# Substitutions in a minibinder against very short patch repair endonuclease

The target was the very short patch repair endonuclease from Bifidobacterium.

Target sequence: MPSKVAPSKYKPGTRSYTMSRIRGKETSIERLVRSYLFARGLRFRKNDKRYPGHPDVVLPKWRAMVFVNGCFWHMHEGCAKFSIPKSNVEFWTTKLTRNRQRDQEQGSKLRAMGWRVFTVWECQLDATHRDKTLDELYQAIIDPDCQDESIKAPIQTKE

Starting minibinder: NLKKKLKKLKKLFKDFFKTLKEFKKKFDEARKAGNKKALERLKEFFKDYLEYFEEQYEKIINSQ

Predicted structure:
Amino acid sequence: MPSKVAPSKYKPGTRSYTMSRIRGKETSIERLVRSYLFARGLRFRKNDKRYPGHPDVVLPKWRAMVFVNGCFWHMHEGCAKFSIPKSNVEFWTTKLTRNRQRDQEQGSKLRAMGWRVFTVWECQLDATHRDKTLDELYQAIIDPDCQDESIKAPIQTKE
Amino acid sequence: NLKKKLKKLKKLFKDFFKTLKEFKKKFDEARKAGNKKALERLKEFFKDYLEYFEEQYEKIINSQ
């Protein structure tokens, strides 16, 4: 069922967040993001492998793409969910650094094709932070003048 | 010399078994969470790691 994107009728995020939790266990952060955006009335393609990087969400109406990144696999430095494994540090560092470089190259290709490229991190989608993260993502998508592709919800850091 | 090679091999295998434990831990975590993306990444990384390990072993065996 389509929903309106009218700014004054709904309190965005809260109902879709509750809906996601009621629907059962959350087995992937990609499904969490997609369910939220769908519940907010957005329509998108998923798993579109024709684009560089195979974006998790493609929203042609908004010229926006969303990558939902695991913090370990995409080398999210400074985050509590990321650390280099202690054995074979050189192997892990080389492999993860190349993976991050590939992410950057693919993002640049998408931007050169005219897409806005949003990244949402695993640590931003924990139970404490996900409502703010998802609302910020939604608001950035539906604002066609938004050039700031960063999602600024806080991350967990190591102490 | 032979002593030097044996010391390097001992360290290589020690690191190998530690790394296998880390992969197993990550595989178990990804399976428990049903995280298919992580499982695919782990398979790719593990394949690359085995190639890396083989290269390191050959370097030690073939060193002068």

All structures and effects on binding described here were predicted by computation, not measured.

## 1. T19Q+R41H

The mutant T19Q+R41H was predicted to bind better than the starting design. On binder helix 1, T19 had hydrogen-bonded to target S87 and N88, whereas glutamine bonded to N88 and W92 and lay against the tryptophan. On helix 2, histidine kept arginine's contact with target W73 and exchanged a hydrogen bond to N99 for one to H74. Closer engagement of these aromatic residues may have helped, but neither substitution was tested alone. Both were carried into the running best.

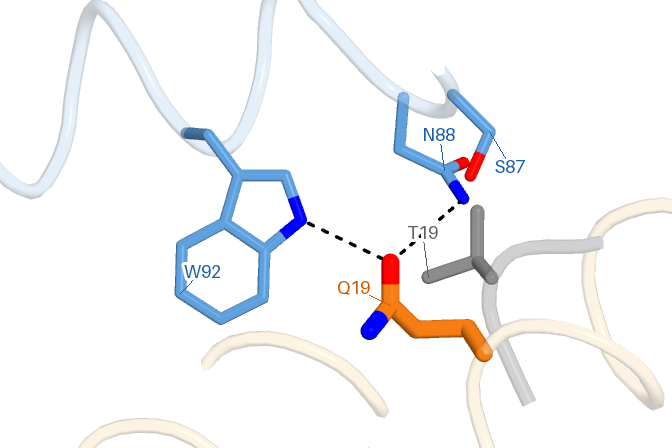
T19Q beside target S87, N88 and W92, with the old side chain gray, the new one orange and target residues blue. Here and below, any dashes link polar atoms that lie close in one sampled model; the text goes by what most predictions agree on, which may be fewer bonds.

## 2. Q19K

With Q19K, predicted binding was far weaker. Glutamine had hydrogen-bonded to target N88 and W92, but the lysine mutant could not be placed reliably, so its contacts were unknown. A positive charge may be poorly tolerated beside the tryptophan.

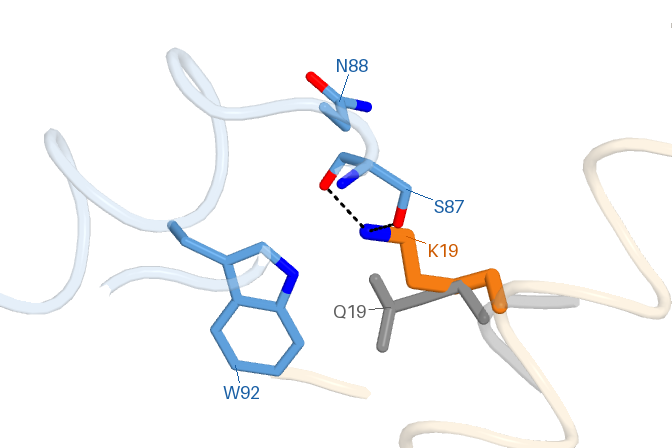
Q19K with target S87, N88 and W92.

## 3. K36E

K36E left predicted binding about the same and was not kept. Neither lysine nor glutamate at this helix 2 position touched the target consistently, which probably explains why reversing the charge mattered so little.

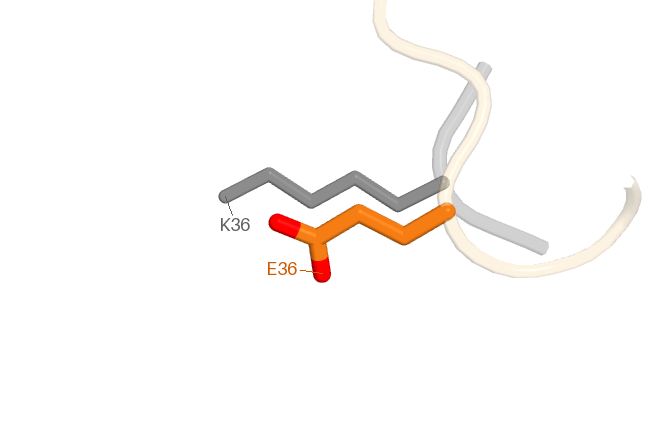
K36E, with no target residue near enough to draw.

## 4. F27M+D28K

By the model, F27M+D28K was about as likely to bind as the running best, which stayed in place. These helix 1 positions had no lasting contact with the target before or after, so the lost ring and reversed charge had little apparent bearing on the interface.

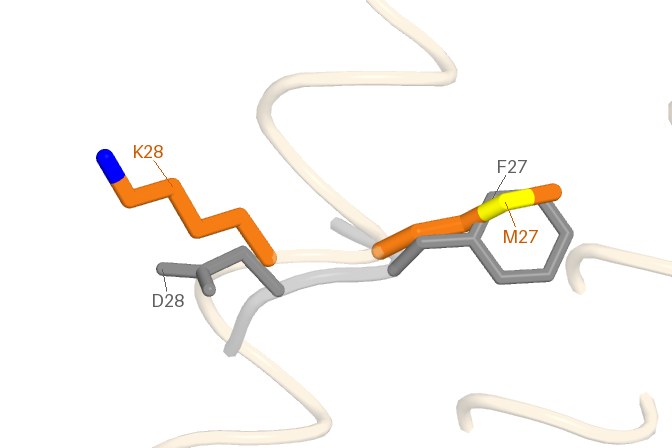
F27M+D28K, with no target residue within drawing range.

## 5. E44D

Shortening a helix 2 side chain with E44D made little difference to predicted binding. Binder E44 had rested against target K95 and formed salt bridges with K95 and R102. Aspartate kept only the bridge to K95, suggesting that the longer reach was dispensable. Glutamate was retained.

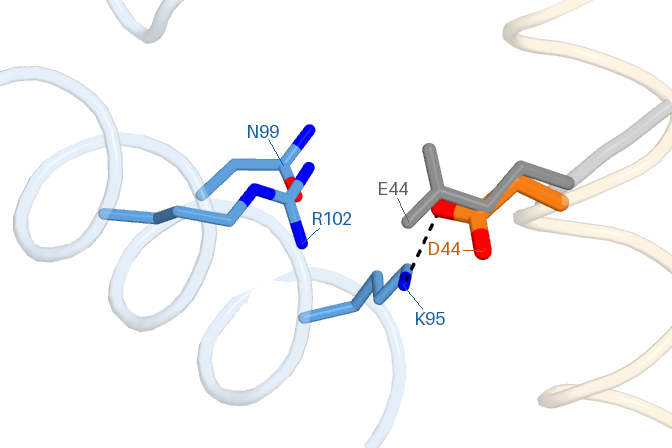
E44D near target K95, N99 and R102.

## 6. H41K+F45V

H41K+F45V was predicted to bind worse. Lysine still touched target W73 but lost histidine's contact and hydrogen bond with H74. Binder F45 had sat among target W73, W92, K95, L96 and N99; the smaller valine picked up F91 but no longer reached L96 or N99. Binder E44 also lost its salt bridge to target K95. Poorer filling of this largely hydrophobic patch was a plausible cause, though either substitution could have contributed.

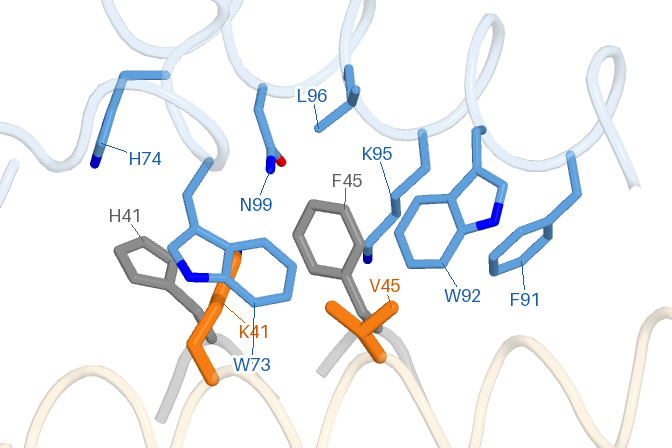
H41K+F45V among target W73, H74, F91, W92, K95, L96 and N99.

## 7. K37M+E44S

Predicted binding weakened with K37M+E44S, both on helix 2. Binder K37 had made a salt bridge to target D56 and a hydrogen bond to the V68 backbone. Methionine, lacking the charged amino group, only leaned against target I29 and E30. Serine at binder position 44 gave up the bridges to target K95 and R102. Lost charge pairing probably mattered, but the cost could not be divided between the positions.

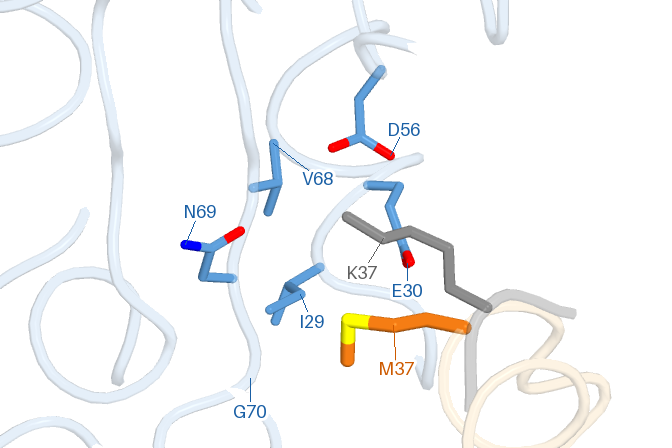
K37M with target I29, E30, D56, V68, N69 and G70.

## 8. F45L

F45L made the design less likely to bind, by the model. Leucine stayed against target W73, W92 and K95 but fell short of L96 and N99, and nearby binder L42 lost touch with target W73. This single substitution suggested that hydrophobicity alone was insufficient, and that the patch favored phenylalanine's larger, flat ring.

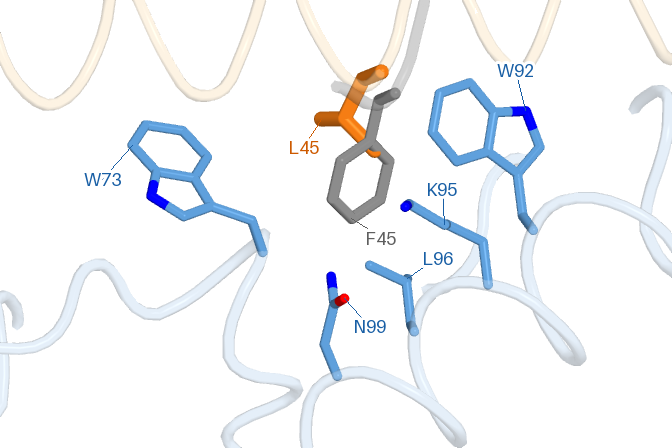
F45L amid target W73, W92, K95, L96 and N99.

## 9. Q19Y

Predicted binding was stronger with Q19Y, which joined the running best. Tyrosine gave up glutamine's hydrogen bonds to target N88 and W92 and settled against both F91 and W92. Covering these aromatic side chains with another ring may have been worth more than the polar bonds. Elsewhere, the backbone of binder D15 gained a hydrogen bond to target N88, and binder E22 and A38 met target P85 and W73, respectively. Binder F23 lost contact with target W92, as did binder H41 with target H74.

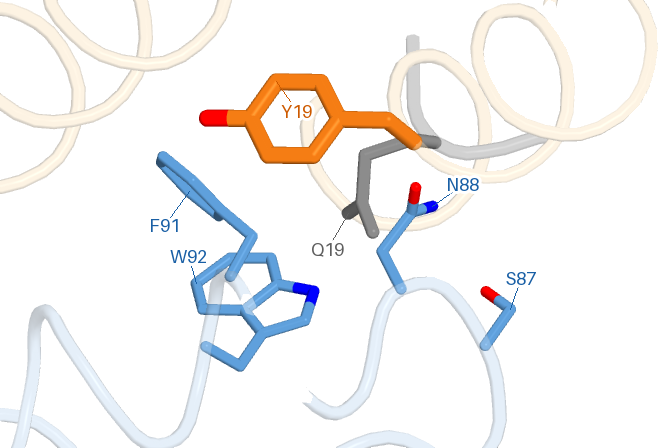
Q19Y beside target S87, N88, F91 and W92.

## 10. L42Y+Y49L

The helix 2 mutant L42Y+Y49L was far less likely to bind, by the model. Binder L42 had touched target W73, while binder Y49 had lain against target N88 and F91 and hydrogen-bonded to N88. No trustworthy arrangement of the mutant complex emerged. Crowding at position 42 and loss of the ring and hydroxyl at 49 both remained possible explanations.

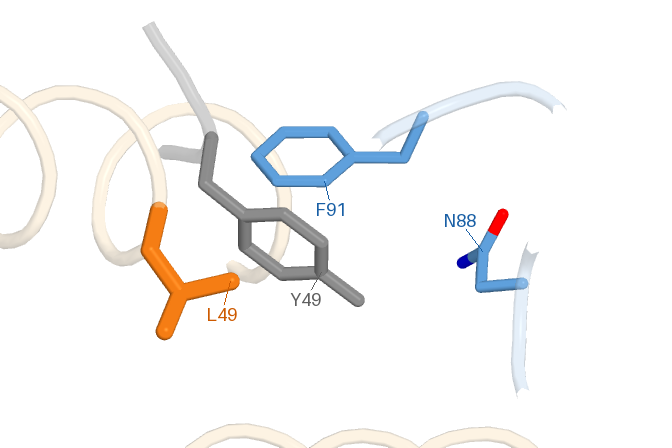
Y49L with target N88 and F91.

## 11. L42W

L42W was predicted to bind far worse. Where leucine had met target W73, tryptophan found no consistent partner, and the binder shifted on the target. Binder K18, Y19 and E22 came away from target S87, F91 and P85, respectively. The bulky indole probably did not fit the space leucine had occupied.

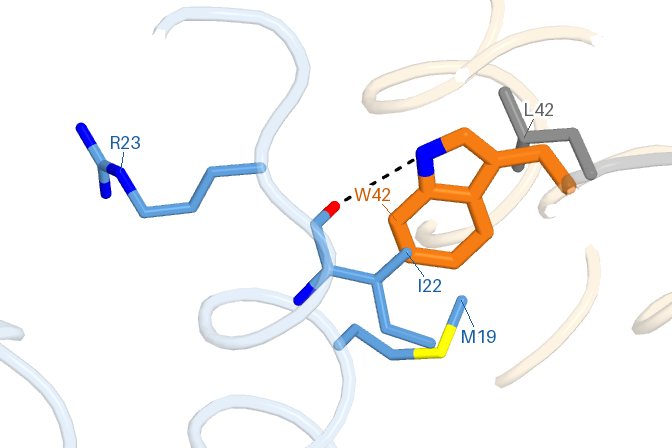
L42W with target M19, I22 and R23, the old binder overlaid on the new pose.

## 12. Q56K

Q56K strengthened predicted binding and was carried into the running best. Glutamine, toward the end of helix 2, had made no persistent contact, whereas lysine formed a salt bridge with target E90. The gain likely came from adding a complementary charge at the edge of the interface while leaving the other contacts intact.

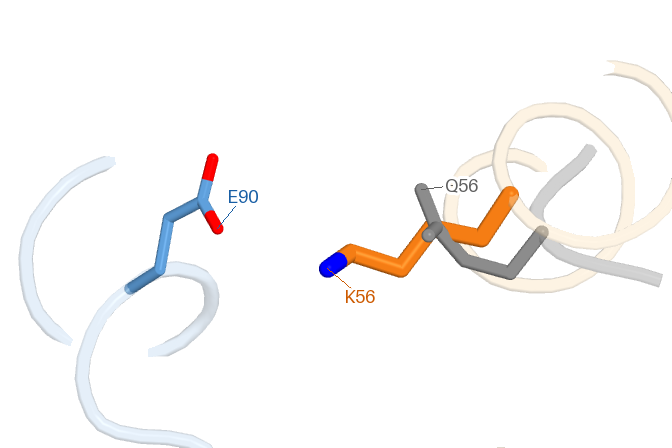
Q56K and target E90.

## 13. E22L+K37R

For E22L+K37R, predicted binding was weaker. Binder E22 had rested on target P85, but leucine only grazed W73. Arginine preserved lysine's links to target D56 and the V68 backbone, and added contact with F67 and hydrogen bonds to N69 and the G53 backbone, but lost the salt bridge to E30. The binder also moved, separating its Y19 from target F91. The new bonds apparently did not repay these losses, though neither substitution could be blamed individually.

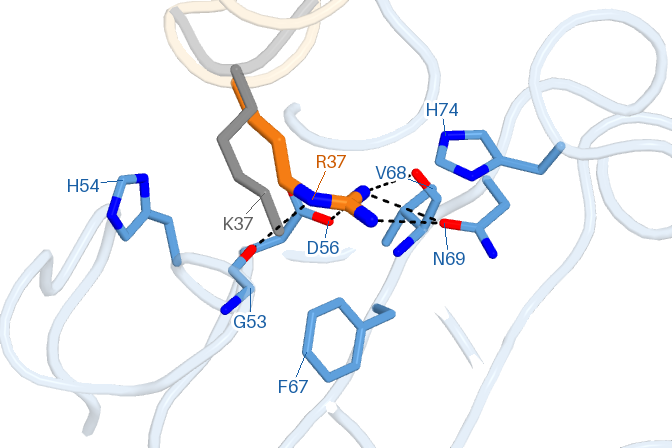
K37R with target G53, H54, D56, F67, V68, N69 and H74, the old binder overlaid on the new pose.

## 14. K26E

The helix 1 charge reversal K26E was predicted to bind worse. Lysine had stretched along target F72, W73 and W92, and glutamate held on to none of them. Aromatic faces generally suit a long aliphatic chain with a positive tip better than a shorter acid, which may explain the loss.

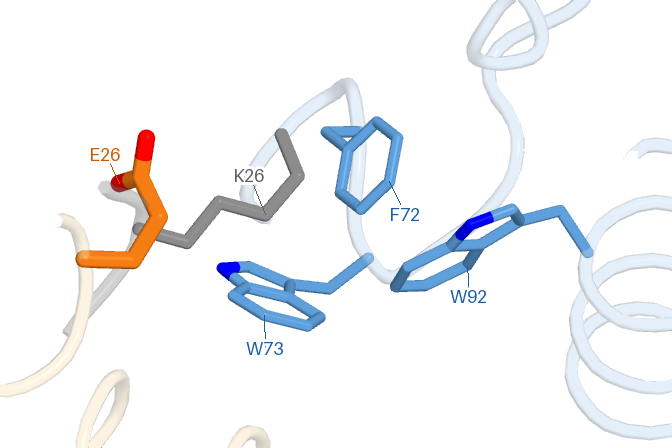
K26E near target F72, W73 and W92.

## 15. K26R+L42I

K26R+L42I left predicted binding essentially unchanged and was not adopted. Arginine remained against target F72 and W73, though not W92, and isoleucine preserved leucine's contact with W73. Keeping a long cation at binder position 26 and a medium aliphatic residue at 42 appeared sufficient, at least in combination.

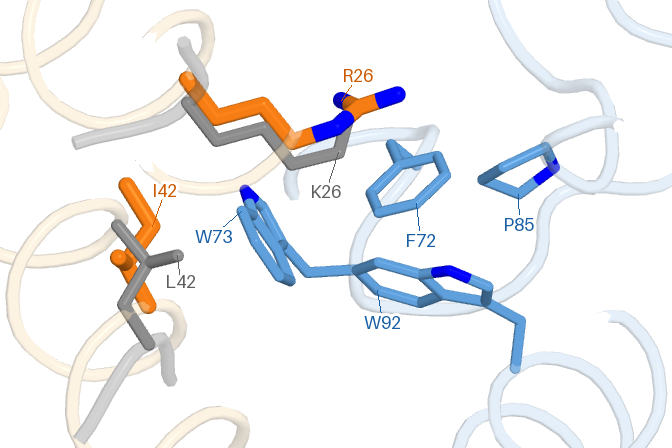
K26R+L42I with target F72, W73, P85 and W92.

## 16. H41Q

H41Q was predicted to bind about as well as the running best, so histidine stayed. Glutamine kept the contact with target W73 and added a hydrogen bond to N99, while binder K56 lost its bridge to target E90 and binder E44 fitted less closely against target K95. These changes may have offset each other, but the contacts did not settle the question.

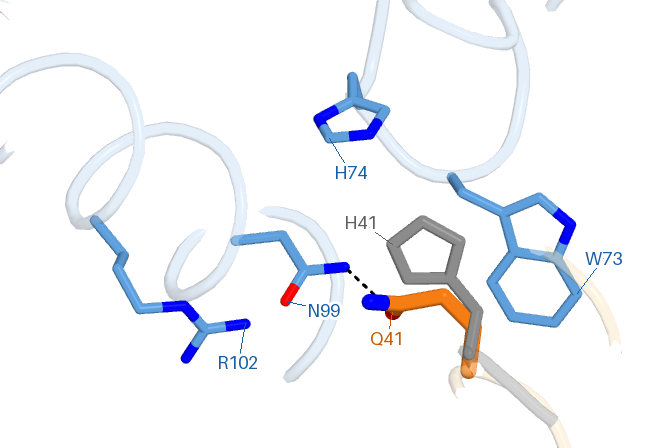
H41Q beside target W73, H74, N99 and R102.

## The final design and what the predictions favor

The best design overall carried T19Y+R41H+Q56K. It was predicted to bind far better than the start, with a confidently modelled interface.

Final sequence: NLKKKLKKLKKLFKDFFKYLKEFKKKFDEARKAGNKKALEHLKEFFKDYLEYFEEKYEKIINSQ

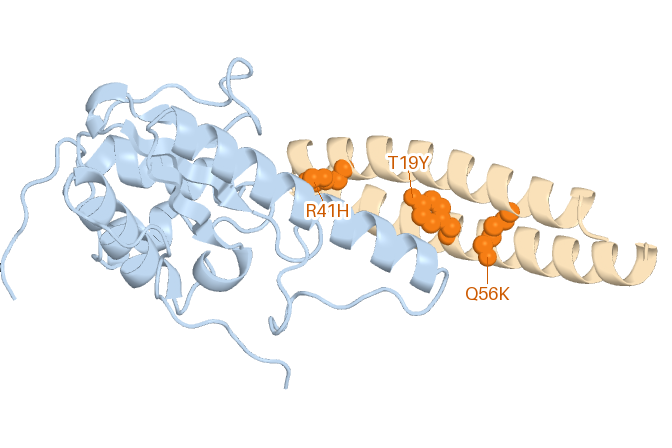
The final complex, with the target pale blue, the binder pale orange and the side chains of T19Y+R41H+Q56K as orange spheres.

The predictions favor a binder that covers the target's aromatic residues F72, W73, F91 and W92. On the binder, that means rings at Y19 and F45, a long positive side chain at 26, and leucine or isoleucine at 42. Position 41 accepted histidine or glutamine beside target W73. Binder Y49 and Y52 also covered target F91, although their individual importance was not established.

Around this core, the predictions favor complementary charges: binder K37 facing target E30 and D56, binder K56 facing target E90, and an acid at binder position 44 facing target K95, which the unvaried binder D48 also engaged. Binder positions 27, 28 and 36 tolerated the substitutions tried.

The binder substitutions to avoid, by the model, are lysine at 19, glutamate at 26, tryptophan at 42 and a smaller aliphatic residue at 45. Replacing E22, K37 or Y49, removing the acid at 44, or placing lysine at 41 or tyrosine at 42 also warrants caution, though that evidence came only from paired substitutions.